# Minibinder variants against the minor tail protein

The target was the minor tail protein.

Target sequence: MDAFTAICEVINAIPDFFREKRLVRNEVRQGWSDETVVLSQAEIAVKVARALLHRLGDRGYQVVWLPPVNEDEFGTRTVQVPLSFQPWADGEVRLNEHGTGVVIAHVPSRLPIRDAPQLAAALLAAHRATRTKPV

Starting binder sequence: SPEIEAELRKKFDKVQNAFRLLRHLVKEGKDPSAVRAEMDKLMDEALDFVKNEPDYYKGAKAFFDEYNKEADELIEAAKKR

In silico complex, binder last:
Amino acid sequence: MDAFTAICEVINAIPDFFREKRLVRNEVRQGWSDETVVLSQAEIAVKVARALLHRLGDRGYQVVWLPPVNEDEFGTRTVQVPLSFQPWADGEVRLNEHGTGVVIAHVPSRLPIRDAPQLAAALLAAHRATRTKPV
Amino acid sequence: SPEIEAELRKKFDKVQNAFRLLRHLVKEGKDPSAVRAEMDKLMDEALDFVKNEPDYYKGAKAFFDEYNKEADELIEAAKKR
Repeated sequence: MDAFTAICEVINAIPDFFREKRLVRNEVRQGWSDETVVLSQAEIAVKVARALLHRLGDRGYQVVWLPPVNEDEFGTRTVQVPLSFQPWADGEVRLNEHGTGVVIAHVPSRLPIRDAPQLAAALLAAHRATRTKPV
Repeated sequence: SPEIEAELRKKFDKVQNAFRLLRHLVKEGKDPSAVRAEMDKLMDEALDFVKNEPDYYKGAKAFFDEYNKEADELIEAAKKR
């Protein structure tokens, strides 16, 4: 299933897309009532974002923030990989000169699962850098 | 200890910078010997800093073993070109 289809399915499955039940103050009856209210554009945006962040995983997608690609003084493009068990040194993903390959450096083969997202994001950032060539 | 980790981070940054220069010199076909020796010195300084901190020492040593392996492989490959 591609990302477009998965996003469409998550959004289409949102119940009562334009509405929401809320406990609201009823000044006439001096109490609380369960009323259906029509959502503003901003409220719908929040509803959609929440649904995507919580439901895309069921379709094999995860939203990740991509770390910056740095360039050292010798022109080598790298992405730092923070390691939770070693806060004093990062691993790195290093692009080769031609942008056709990567080296995963200083990342142990036995990686705590909590660090796996950082390595994955670094690999994705490196890949993105090769497709959007710097000026 | 946050203070130890911060100081150790500074020392590791120096090792990493030396390693980046080493890799550059090897790529350019230049003699890396002085930078390799500086890299060794910086590693020894970091290990000495944590010599009485067994967990930090063990972690730093293991990490530096990976740097040494990569550096030695780069230098050895350059000799065969």

All structures and binding outcomes here were predicted from models of the binder with its target, not measured.

## 1. L21Q

L21Q put a polar glutamine in place of a leucine on binder helix 1 that lay against target F74. When it was introduced, the predicted complex was about as tight as before, and the starting design remained the reference. Q21 still touched F74, which suggested that this contact did not require a strictly hydrophobic side chain.

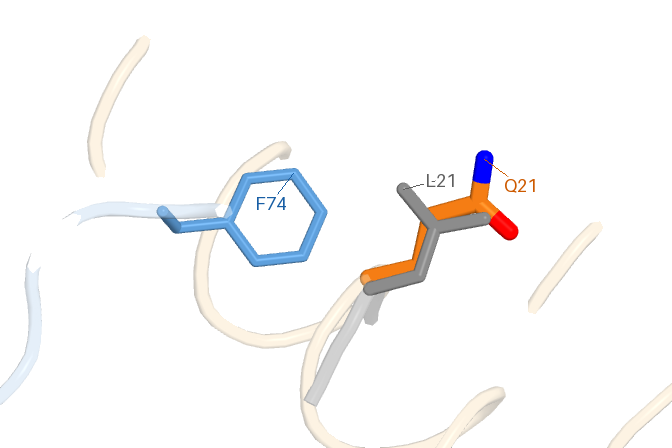
L21Q near target F74, with the old side chain in gray, the new one in orange and the target residue in blue. Here and below, any dashes link polar atoms that lie close in one sampled model; the text follows the consensus of the predictions, so the two can differ.

## 2. E5D

E5D shortened an acidic side chain, early in binder helix 1, that rested against target P87. The mutation improved predicted affinity and was carried forward in the new reference. D5 kept both the charge and the P87 contact. A shorter side chain may have fitted better beside this target loop, but the contacts alone did not explain the gain.

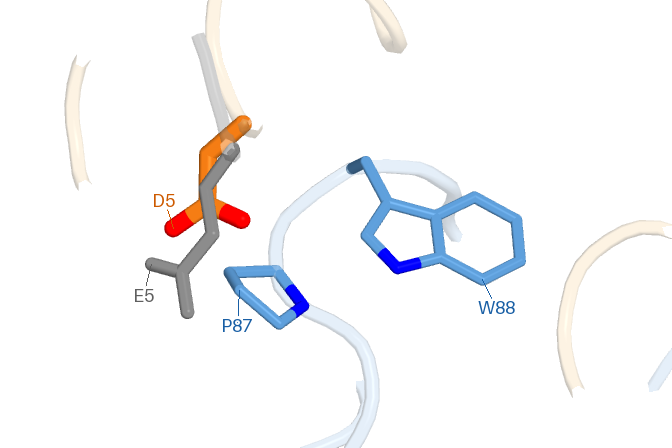
E5D with target P87 and W88.

## 3. H24M

H24M replaced a histidine on binder helix 1, which leaned on target F74, with flexible methionine. After this mutation, the binder was predicted to bind more loosely, so H24 stayed. The variant could not be placed reliably on the target, leaving its contacts unknown. The histidine ring may have been a better partner for aromatic F74, though that reading was tentative.

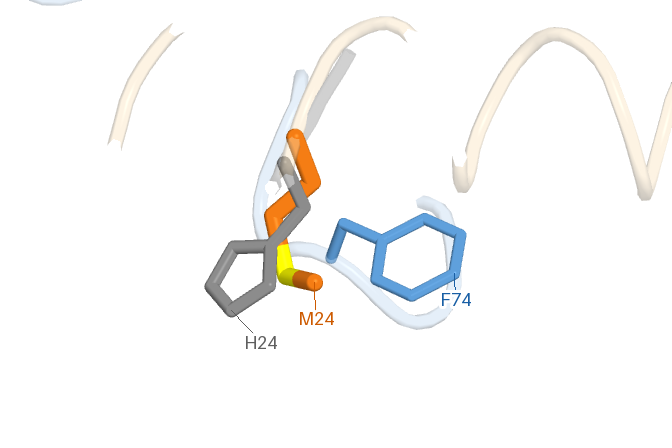
H24M beside target F74.

## 4. R9L

R9L removed an arginine from binder helix 1 that touched target W88, hydrogen-bonded to the P87 backbone and formed a salt bridge with D90. When leucine was introduced, the modeled complex was weaker, and the reference kept R9. L9 retained only the W88 contact. Losing the polar interactions may have mattered in this reference, although a poor fit of leucine itself was also possible.

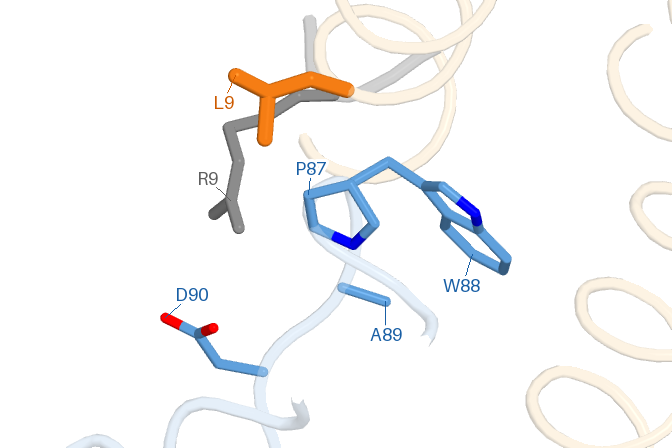
R9L with target P87, W88, A89 and D90.

## 5. F63Y

F63Y added a hydroxyl to a ring on binder helix 3 that sat among target Q86, W88, A89 and H106. It left predicted affinity about where it was and was not adopted. Y63 lost the W88 contact, kept the others and hydrogen-bonded to the target D90 backbone. Hydrogen bonds also appeared from binder R23 to target T76 and from binder E66 to the target H106 backbone. These gains may only have offset the lost packing and the cost of removing water from polar groups.

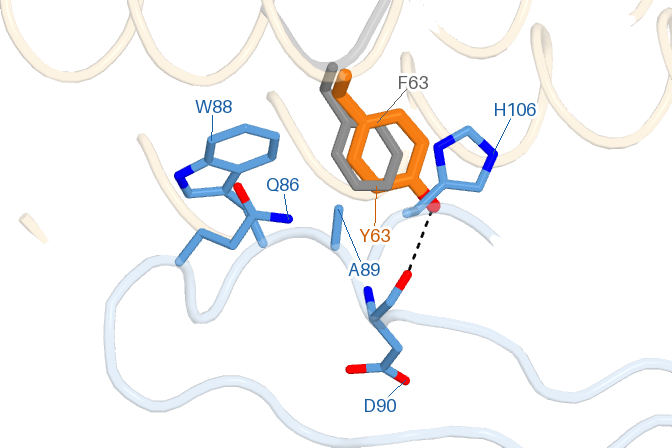
F63Y among target Q86, W88, A89, D90 and H106.

## 6. D40N

D40N neutralized an aspartate on binder helix 2 that had no consistent contact with the target. After the mutation, the binder was expected to bind much as before, and the reference stood. N40 also made no lasting contact, which was probably why the charge mattered little.

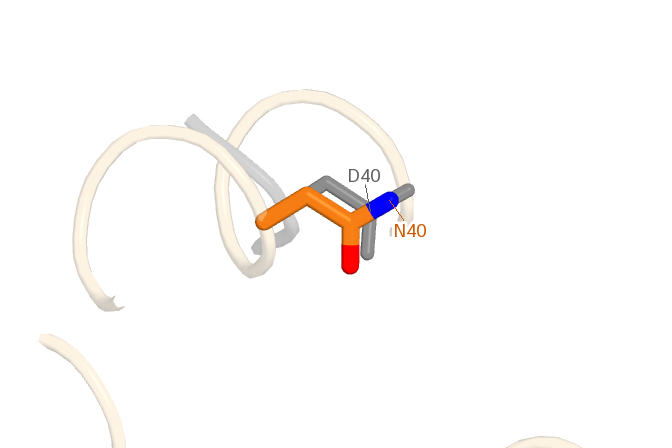
D40N, with no target residue near enough to be drawn.

## 7. F19L

F19L exchanged an aromatic ring on binder helix 1, which only grazed target R94, for a smaller leucine. With leucine in place, the computed complex was essentially no tighter or weaker, so F19 was retained. L19 just brushed target H106. Binder F63 gained contacts with target L83 and F85, while binder Q16 lost a hydrogen bond to target E92. Position 19 seemed too peripheral for this swap to count.

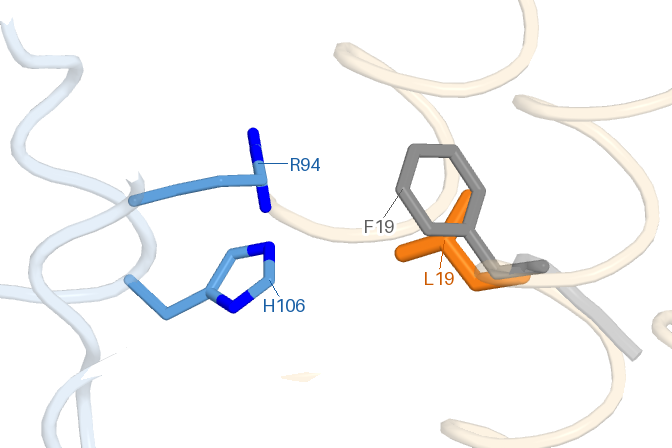
F19L with target R94 and H106.

## 8. Y67D

Y67D replaced a bulky tyrosine on binder helix 3, which lay against target H106, with a small acidic residue. This mutation greatly improved predicted affinity, and the variant became the reference, carrying both E5D and Y67D.

D67 hydrogen-bonded to target H106. Its binder neighbor E66 gained a contact with target A105 and a hydrogen bond to the H106 backbone. Meanwhile, binder Q16 lost its hydrogen bond to target E92, and binder K27 lost its salt bridge with target E97. Histidine can donate a hydrogen bond, so a short acceptor probably suited it better than a large ring did, and may also have let E66 approach.

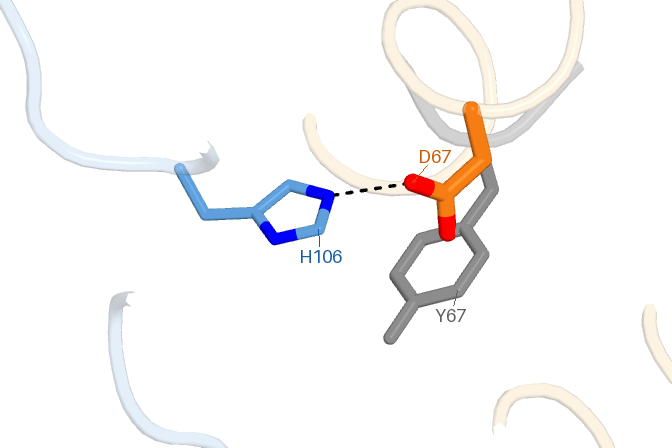
Y67D beside target H106.

## 9. R20L

R20L removed an arginine from binder helix 1 that, in the reference, lay along target D72 and F74 and formed a salt bridge with E73. After the mutation, the binder was predicted to bind far more loosely, and R20 stayed. L20 still touched D72 and F74 but could not pair with E73. The likely cost was losing that salt bridge and leaving a hydrophobic group beside an acidic patch.

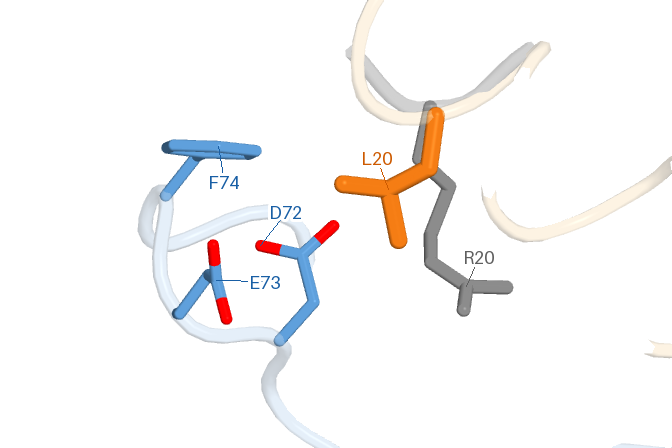
R20L with target D72, E73 and F74.

## 10. F63Y with D67 present

F63Y was tried again, now in a reference where binder F63 touched target A89 and H106. When the hydroxyl was added, the modeled complex was about equally tight, and the reference kept phenylalanine. Y63 preserved both contacts and again hydrogen-bonded to the target D90 backbone. In both settings, that bond apparently brought little net benefit, perhaps because it only replaced bonds to water.

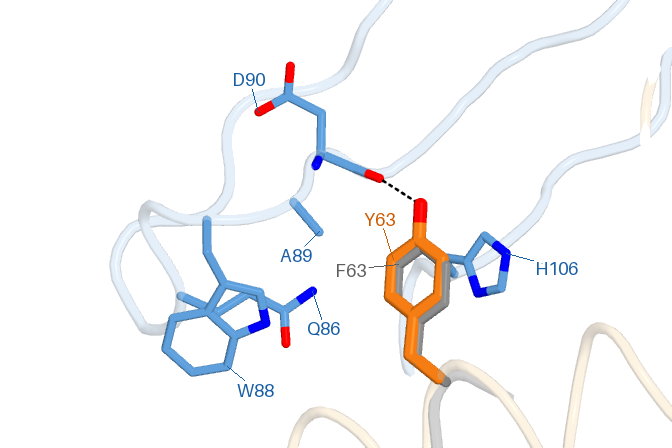
F63Y with target Q86, W88, A89, D90 and H106.

## 11. R9V

R9V put a small, branched valine in place of binder R9, which still engaged target W88, D90 and the P87 backbone. Predicted affinity was left roughly as it was, and the reference did not change. V9 touched only W88, and binder D5 lost its contact with target P87.

Valine gave up the same polar interactions as leucine had, so their loss alone could not explain the R9L result. Side-chain shape may have mattered, or Y67D may have made those interactions more dispensable. The variants did not separate these possibilities.

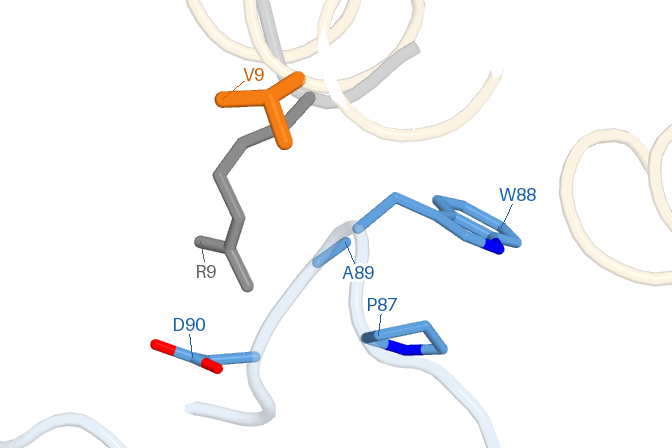
R9V with target P87, W88, A89 and D90.

## 12. D67N

D67N converted the binder aspartate that hydrogen-bonded to target H106 into a neutral amide of similar size. After this change, the binder was expected to hold the target about as before, and D67 was kept. N67 also hydrogen-bonded to H106, suggesting that compact size and hydrogen bonding mattered more here than negative charge.

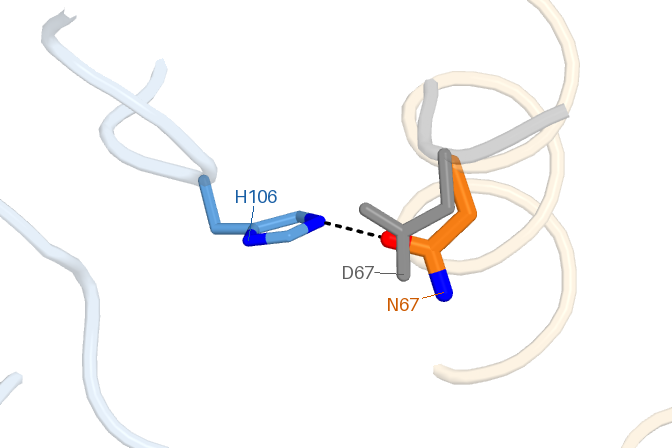
D67N beside target H106.

## 13. D67L

D67L replaced the same binder aspartate, the hydrogen-bond partner of target H106, with a similarly branched but nonpolar residue. When leucine was introduced, the predicted complex was weaker, and the reference stood. L67 touched H106 without bonding to it, and binder E66 lost its contacts with target A105 and H106, including the backbone hydrogen bond. The salt bridge from binder K27 to target E97 returned, but apparently could not make up for the losses around H106.

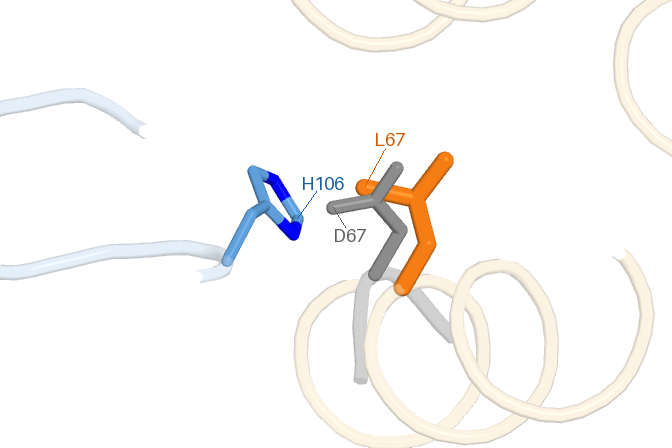
D67L beside target H106.

## 14. D5N

D5N removed the charge from the binder aspartate resting against target P87. The mutation made little difference to computed affinity, so D5 remained. N5 kept the P87 contact. Taken with E5D, this suggested that the position responded more to side-chain length than to charge.

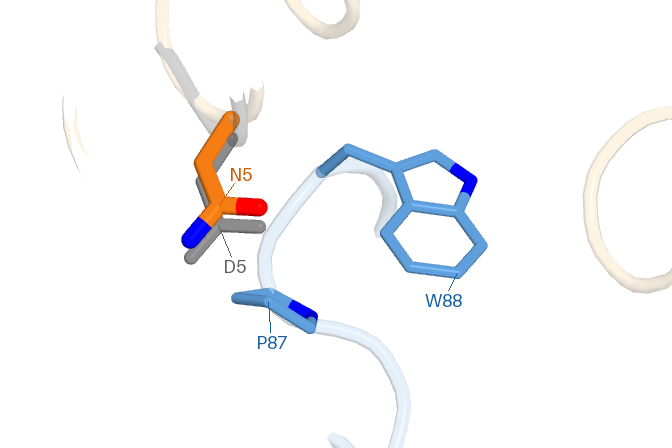
D5N with target P87 and W88.

## 15. F12V

F12V shrank a hydrophobic residue on binder helix 1 that contacted target W88 and A89. After the mutation, the binder was predicted to bind more tightly, and V12 joined D5 and D67 in the reference. V12 touched only W88, while binder F63 gained a contact with that tryptophan. The smaller side chain may have made room for W88 to settle against both binder helices 1 and 3.

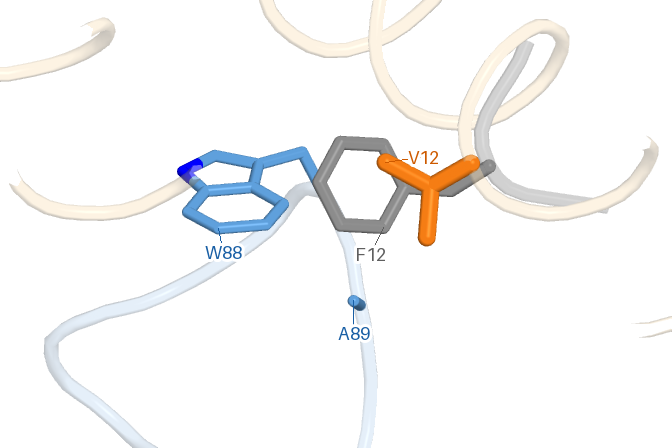
F12V with target W88 and A89.

## 16. D67P

D67P placed proline in binder helix 3, where aspartate had hydrogen-bonded to target H106. With proline present, the modeled complex was weaker, and D67 stayed. P67 touched H106 without a hydrogen bond. Binder Q16 gained a hydrogen bond to H106 and binder K27 paired with target E97, but binder R20 lost its salt bridge with target E73. As with leucine, the missing bond at position 67 probably contributed, and proline may also have strained the helix.

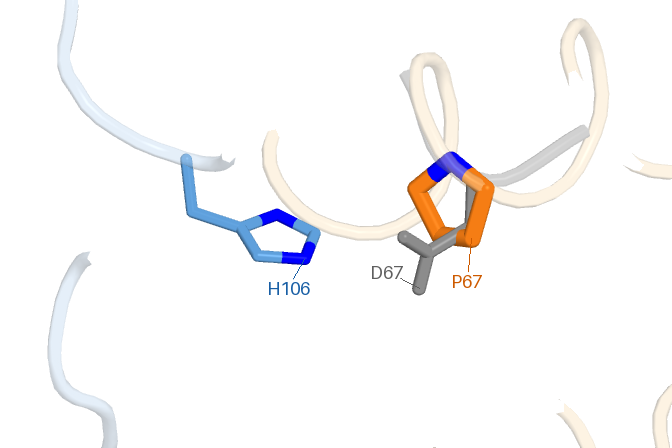
D67P beside target H106.

## Final design and target preferences

The best design carried E5D, F12V and Y67D, and its predicted binding ranked far above that of the start. Y67D gave the largest step.

Final binder sequence: SPEIDAELRKKVDKVQNAFRLLRHLVKEGKDPSAVRAEMDKLMDEALDFVKNEPDYYKGAKAFFDEDNKEADELIEAAKKR

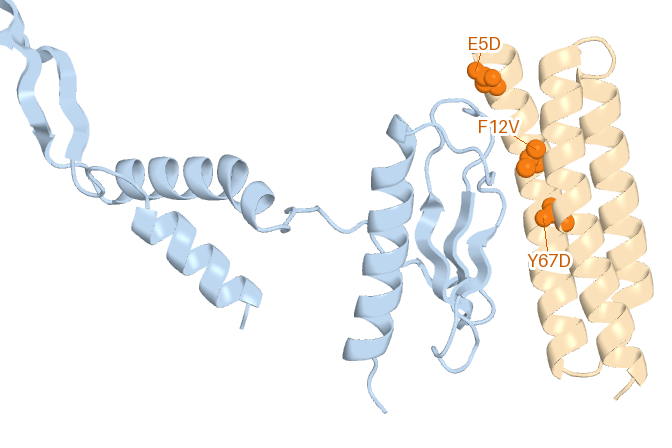
The whole final complex, with the target in pale blue, the binder in pale orange and the side chains that differ from the start as orange spheres.

The modeled interface ran along binder helices 1 and 3. At the target's P87–D90 loop, the predictions favored a short polar residue at binder position 5 and valine over phenylalanine at 12, with binder L8, Y56 and F63 also surrounding target W88. Phenylalanine and tyrosine served about equally at 63. At 9, arginine outranked leucine, though valine matched it in a later reference.

At target D72–F74, the predictions strongly favored positively charged arginine over leucine at binder position 20 and preferred histidine to methionine at 24, while 21 accepted leucine or glutamine. Opposite target H106, they favored a short hydrogen-bonding residue at binder position 67, either aspartate or asparagine. Binder E66 also engaged H106 and binder E70 paired with target R94, though neither binder residue was varied. The choices to avoid, according to the predictions, were tyrosine, leucine or proline at 67, leucine at 9 or 20, and methionine at 24.